User: How does an antibody grip a largely helical patch where greasy methionines lie among polar glutamines and a charged glutamate? The target is an EthD domain-containing protein from Sphingomonas.

Target sequence: MMVTMTVLYPYDAEKPFDEAYFTATHVPLLKEVWGDAVTVVSVHHALAGLSGDPAFSTIAQVDFASMEAFQQAMAQPRSAEVQGDVVNYSGVVPQVQLSRKVA

Starting antibody Fv: VH: EVQLQQSGPELVKPGASVKVSCKASGYTFTNSFIYWVKQNHGESLEWIAYILWSLDLKFYNQKFQGKATVTLDKSSSTAFMHLNSLTSEDSAVYYCARIDLVDAFWGQGTLVTVSA VL: QAVVTQESALTTSPGETVTLTCRSSTGAVTTDNNVNWVQEKPDHLFSGLIGVKLNRYPGVPARFSGSLTGDKAVLTITGAQTEDEAIYFCALLFGTNVVFGGGTKLTVL

Predicted structure:
Amino acid sequence: MMVTMTVLYPYDAEKPFDEAYFTATHVPLLKEVWGDAVTVVSVHHALAGLSGDPAFSTIAQVDFASMEAFQQAMAQPRSAEVQGDVVNYSGVVPQVQLSRKVA
Amino acid sequence: EVQLQQSGPELVKPGASVKVSCKASGYTFTNSFIYWVKQNHGESLEWIAYILWSLDLKFYNQKFQGKATVTLDKSSSTAFMHLNSLTSEDSAVYYCARIDLVDAFWGQGTLVTVSA
Amino acid sequence: QAVVTQESALTTSPGETVTLTCRSSTGAVTTDNNVNWVQEKPDHLFSGLIGVKLNRYPGVPARFSGSLTGDKAVLTITGAQTEDEAIYFCALLFGTNVVFGGGTKLTVL
Repeated sequence: MMVTMTVLYPYDAEKPFDEAYFTATHVPLLKEVWGDAVTVVSVHHALAGLSGDPAFSTIAQVDFASMEAFQQAMAQPRSAEVQGDVVNYSGVVPQVQLSRKVA
Repeated sequence: EVQLQQSGPELVKPGASVKVSCKASGYTFTNSFIYWVKQNHGESLEWIAYILWSLDLKFYNQKFQGKATVTLDKSSSTAFMHLNSLTSEDSAVYYCARIDLVDAFWGQGTLVTVSA
Repeated sequence: QAVVTQESALTTSPGETVTLTCRSSTGAVTTDNNVNWVQEKPDHLFSGLIGVKLNRYPGVPARFSGSLTGDKAVLTITGAQTEDEAIYFCALLFGTNVVFGGGTKLTVL
């Protein structure tokens, strides 16, 4: 069963998300570390909120081949490099959830 | 050298709650899963929950949803399991375990006894 | 509901090679089931033995090895010793769920 890790970066006008660093450095890093466990990475930056400011500046979705692959990937020692890299592009603590893709 | 120290035994009445602690010493936390396990009558093992330390991602055995709540305090290197609405069926020894690809450590167990 | 099955008891003698098996009700046990082997010695002393990469955890004697053979996970003790008398559990991952086998009580006489 494929699983998706969704990483939600809350919007904060005073703590902008560094899109260029994320796409040029962070995404390649996570692909290097997690390798074949990752099947798809999609990243969406907010254009607007429909009722004011967007709730999130950026939403990243990382698809893993299975829950088992996700668990093995997260347990790798180098996964600390991926998680520790957050400070280089985000001033906010991201929210994280794991979901199954149904459509 | 890593050790997991669990809180001491609990003797409580039906309907009470308990909070079991699991404190790590002797290491820097890495990408580890913390598991909580129930040992029934000194024999069978049943998984309750696990939590990915780094992301605070929690996974529960459906049988224990509503019964158990797991949390972390990263500043004290301590994991917690809260059991509510205790019945005699919850009398068991409860273990925490910290597992990654290269290491596995088990706590000494916490005896919970629910007696009228 | 996945069921994980182990031998309930095995008896061996010092110096003998003994194999313990771990079977899944859902099919073959593969490298992706995140197999773990755990030893319980008297007085509820639990120790990890074999991790998901079929690696021995630090401090585990070289006589213990894990493998996948046929459709099952196997724990092999090559040259069993009297201190190996214990209960051995396997655990498998099925989606988000961890399932323990019933445990194998190994007697060394």

Advisor: It has to cover the nonpolar side chains while leaving the polar groups either water or a hydrogen-bond partner. All structures and binding effects discussed here are predicted rather than measured. Numbering runs sequentially along each chain, with antibody residues marked heavy or light.

User: What does heavy Tyr50 to Asn do in CDR-H2?

Advisor: This mutant scores below the starting antibody, which remains the parent sequence. Tyrosine rests against target Met67, and the shorter, polar asparagine probably cannot replace that cover, though the mutant has no reliable modelled pose.

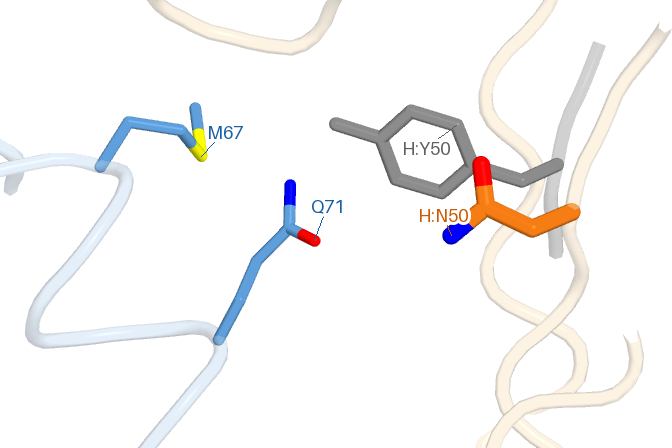
Heavy Tyr50 to Asn near target Met67 and Gln71, with the old side chain gray, the new one orange and target residues blue. These views use one predicted model apiece and draw its polar contacts as dashes; some don't hold up in repeat predictions, and the text doesn't count them.

User: What about heavy Phe33 to Trp, light Asp32 to Glu and light Phe94 to Val together?

Advisor: They are predicted to boost binding, and all three enter the parent sequence. In CDR-H1, tryptophan keeps phenylalanine's contacts with target Gln71 and Met74, reaches Phe70, and hydrogen-bonds to the Gln71 backbone, which phenylalanine's ring cannot do. Light Glu32 in CDR-L1 only brushes the target, while light Val94 in CDR-L3 makes no lasting contact. Nearby, heavy Leu57 shifts from target Val96 to Phe70, and heavy Leu101 from target Ala75 and Gln76 to Gln72. No single change can be given the credit.

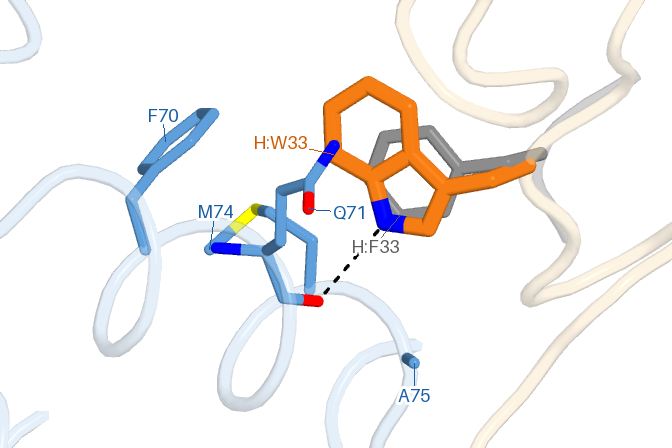
Heavy Phe33 to Trp with target Phe70, Gln71, Met74 and Ala75.

User: And heavy Trp33 to Asn, light Glu32 to Tyr and light Leu93 to Asn?

Advisor: That combination is expected to reduce affinity sharply. It removes both the tryptophan ring and the CDR-L3 leucine that lies against target Met67 and Glu68. Lost nonpolar packing is a plausible cause, but the mutant's placement is uncertain.

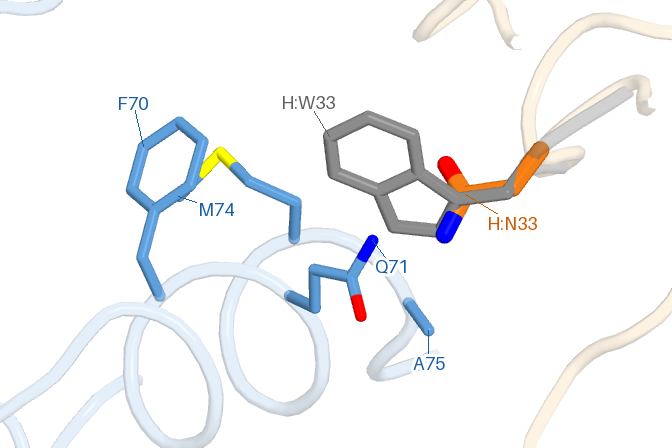
Heavy Trp33 to Asn, overlaid on the parent's pose, with target Phe70, Gln71, Met74 and Ala75.

User: How do heavy Tyr35 to His, heavy Leu57 to Ile and light Leu93 to Phe fare?

Advisor: Together they score far below the parent sequence. Beforehand, heavy Tyr35 grazes target Gln71, heavy Leu57 meets target Phe70, and light Leu93 covers target Met67 and Glu68. The mutant yields no dependable structure to show which change matters.

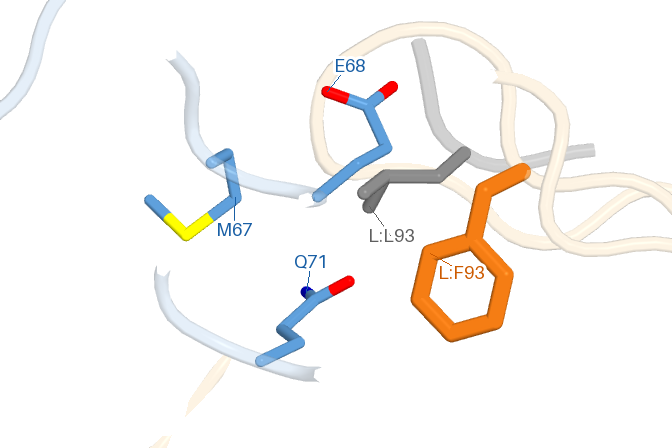
Light Leu93 to Phe in the triple mutant, with target Met67, Glu68 and Gln71.

User: What if light Leu93 to Phe is made alone?

Advisor: It is predicted to diminish binding greatly, so it could account for the preceding result. The new contacts are unresolved, but the space beside target Met67 and Glu68 may fit a branched leucine better than a broad, rigid ring.

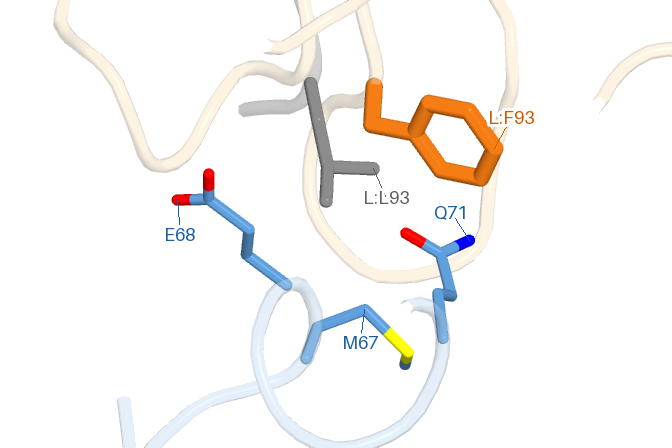
Light Leu93 to Phe alone, with target Met67, Glu68 and Gln71.

User: What happens with light Val52 to Asn in CDR-L2?

Advisor: This change is expected to enhance affinity substantially and joins the parent sequence. Valine only skims target Gln72, whereas asparagine hydrogen-bonds to target Glu68. Pairing an amide with that carboxylate may outweigh the accompanying losses: light Asn34 and Lys53 give up hydrogen bonds to target Gln72, and heavy Asn31 loses packing against target Pro77.

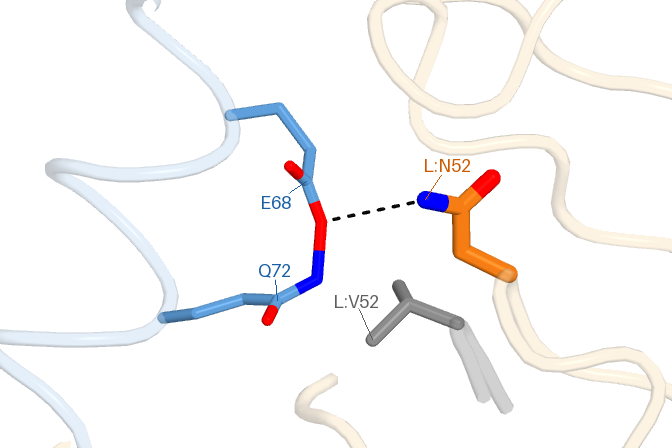
Light Val52 to Asn with target Glu68 and Gln72.

User: And heavy Leu101 to His in CDR-H3?

Advisor: It is expected to hurt. Leucine leans on target Gln72, while the flatter, more polar histidine finds no stable partner. That lost contact may not be the whole explanation.

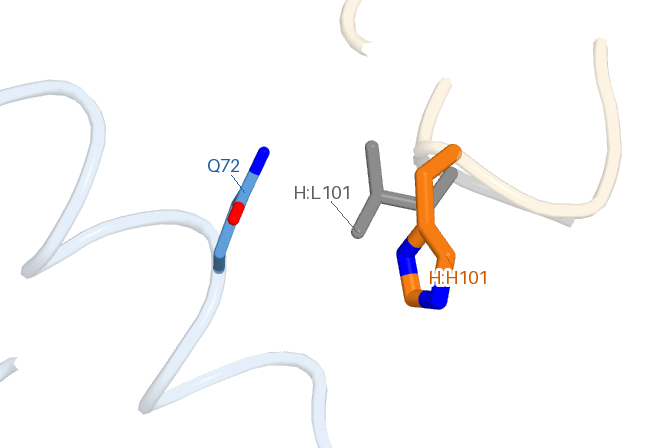
Heavy Leu101 to His with target Gln72.

User: What about heavy Asn31 to Asp, heavy Ser54 to His and heavy Leu101 to Lys?

Advisor: This mutant scores far below the parent sequence. Heavy Asn31 in CDR-H1 contacts target Ala75 and Gln76 and hydrogen-bonds to the Pro77 backbone; aspartate merely rests against that proline. Lysine loses leucine's contact with target Gln72. In CDR-H2, histidine replaces a faint touch on target Gln83 with packing against Ala75 and hydrogen bonds to the Met74 and Gln76 backbones. However, heavy Trp33 leaves target Phe70 and Met74, and heavy Tyr35 loses its hydrogen bond to target Gln71. The new contacts apparently cannot repay these losses.

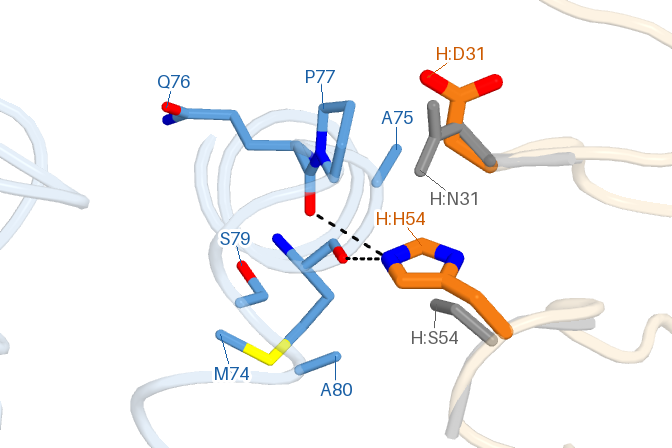
Heavy Asn31 to Asp and Ser54 to His, with the parent overlaid on the mutant's pose, near target Met74, Ala75, Gln76 and Pro77.

User: What does heavy Trp33 to Asn do by itself?

Advisor: It is expected to reduce affinity severely. Tryptophan spans target Phe70, Gln71 and Met74 while bonding to the backbone. Asparagine can also donate a hydrogen bond but offers far less surface, a likely explanation although no trustworthy pose emerges.

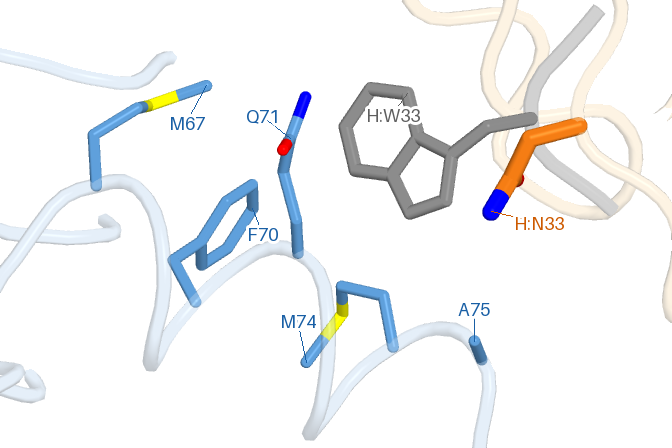
Heavy Trp33 to Asn, overlaid on the parent's pose, with target Met67, Phe70, Gln71, Met74 and Ala75.

User: And heavy Ser54 to Glu, heavy Phe59 to Tyr and light Asn52 to Lys?

Advisor: These are predicted to diminish binding steeply. They put a charge near target Gln83, add a hydroxyl to the CDR-H2 ring against target Met67 and Leu98, and replace the amide bonded to target Glu68. Any could contribute, and the mutant cannot be placed reliably.

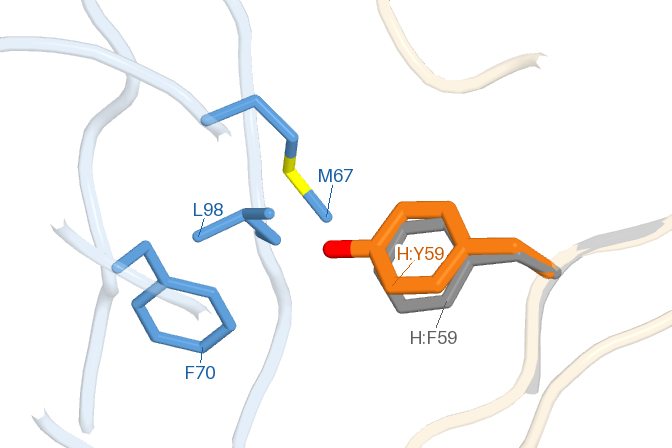
Heavy Phe59 to Tyr, overlaid on the parent's pose, with target Met67, Phe70 and Leu98.

User: How does heavy Asn31 to Phe compare?

Advisor: It scores far below the parent sequence. Phenylalanine sits against target Pro77 but gives up the backbone hydrogen bond there and the contacts with target Ala75 and Gln76. A compact amide seems better suited to this spot.

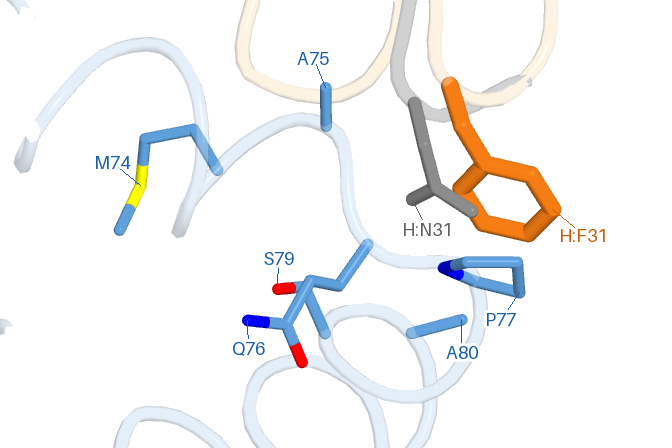
Heavy Asn31 to Phe near target Ala75, Gln76 and Pro77.

User: What about heavy Leu57 to Gln in CDR-H2?

Advisor: That is expected to hurt considerably. Leucine nestles against target Phe70, whereas glutamine holds no consistent contact, suggesting that this aromatic surface prefers a hydrocarbon neighbour.

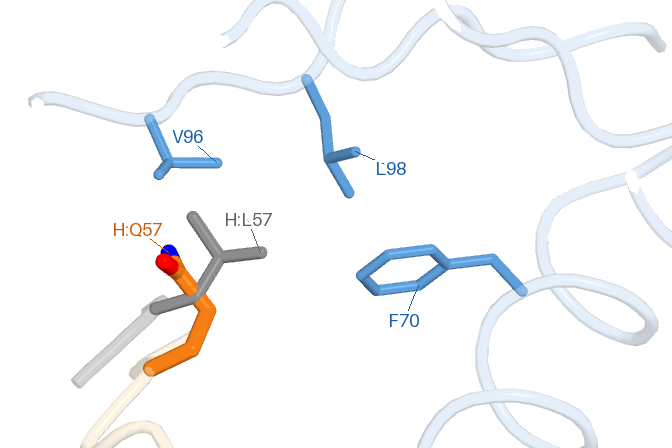
Heavy Leu57 to Gln with target Phe70, Val96 and Leu98.

User: And light Thr96 to Ile in CDR-L3?

Advisor: This mutant scores above the parent sequence and replaces it. Both residues contact target Met67, but trading a hydroxyl for more hydrocarbon probably suits methionine better. Elsewhere, heavy Leu52 gains target Ala75, and heavy Leu55 gains target Met74 and Ser79. Heavy Trp33 loses target Phe70, and heavy Asn31 loses target Gln76 and the Pro77 hydrogen bond, so the effect may not be purely local.

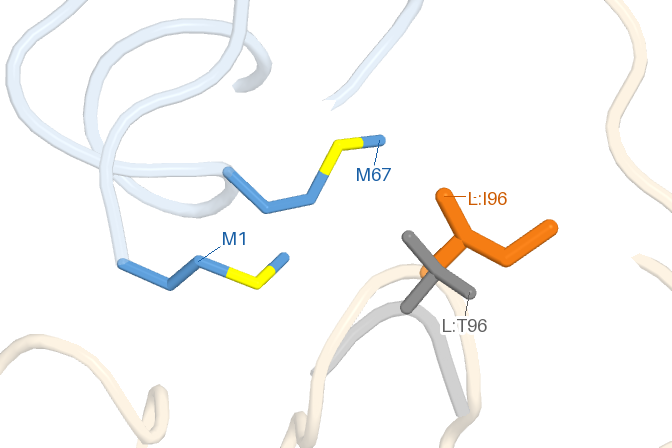
Light Thr96 to Ile with target Met1 and Met67.

User: What does heavy Tyr50 to Glu do?

Advisor: It is predicted to diminish binding greatly. Glutamate hydrogen-bonds to target Gln71, but heavy Tyr35 loses its own bond to that residue, and the ring covering target Met67 is gone. The change appears to swap one hydrogen bond for another while sacrificing packing.

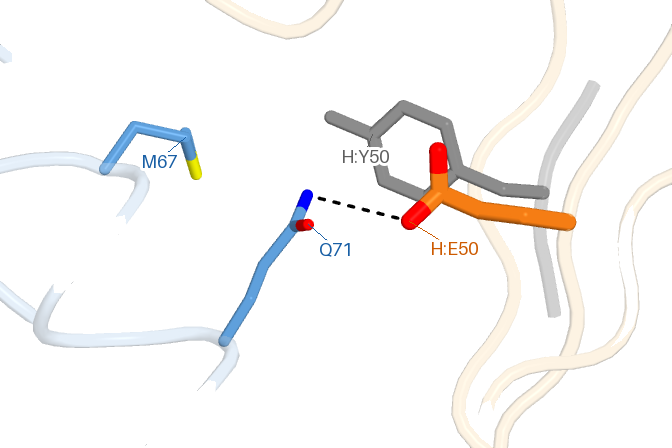
Heavy Tyr50 to Glu with target Met67 and Gln71.

User: And heavy Leu101 to Gly?

Advisor: It scores about level with the parent sequence, which is kept. Glycine loses the contact with target Gln72, so that contact seems dispensable. Histidine's penalty therefore probably comes from its own bulk or polarity, though the contacts do not show how.

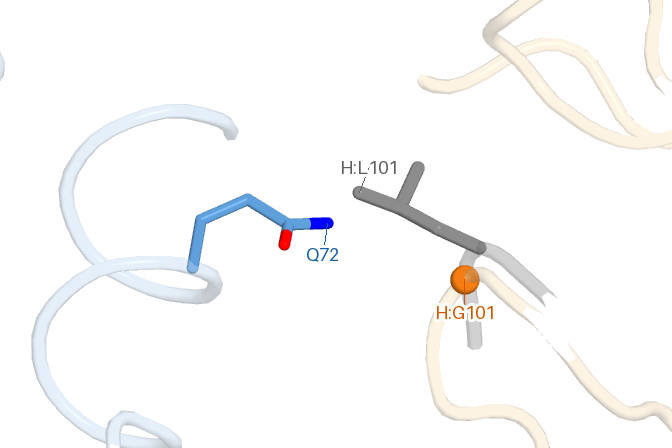
Heavy Leu101 to Gly with target Gln72.

User: Which design comes out best overall?

Advisor: The one carrying heavy Phe33 to Trp with light Asp32 to Glu, Val52 to Asn, Phe94 to Val and Thr96 to Ile. It scores far above the start, and its interface is modelled with confidence.

Final sequence: VH: EVQLQQSGPELVKPGASVKVSCKASGYTFTNSWIYWVKQNHGESLEWIAYILWSLDLKFYNQKFQGKATVTLDKSSSTAFMHLNSLTSEDSAVYYCARIDLVDAFWGQGTLVTVSA VL: QAVVTQESALTTSPGETVTLTCRSSTGAVTTENNVNWVQEKPDHLFSGLIGNKLNRYPGVPARFSGSLTGDKAVLTITGAQTEDEAIYFCALLVGINVVFGGGTKLTVL

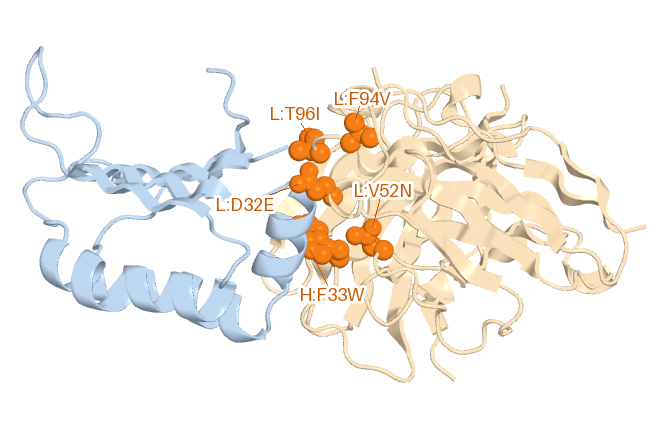
The whole final complex, with the target pale blue, the antibody pale orange and side chains that differ from the start as orange spheres.

User: So what does this target want from a binder?

Advisor: The predictions favor nonpolar cover around target Met67, from aromatic heavy Tyr50 and Phe59 and aliphatic light Leu93 and Ile96. They also favor a large ring that donates a hydrogen bond at heavy 33, joining heavy Tyr35 at target Gln71, and leucine at heavy 57, which ends up beside target Met74 with heavy Leu52 and Leu55. Small amides are preferred at heavy 31 and light 52, although their earlier hydrogen bonds are not evident in the final model. Heavy 101 tolerates losing its side chain.

They argue against Asn or Glu at heavy 50, Asn at heavy 33, Gln at heavy 57, His at heavy 101, and Phe at heavy 31 or light 93. Above all, they favor adding hydrogen bonds only where the central nonpolar packing survives.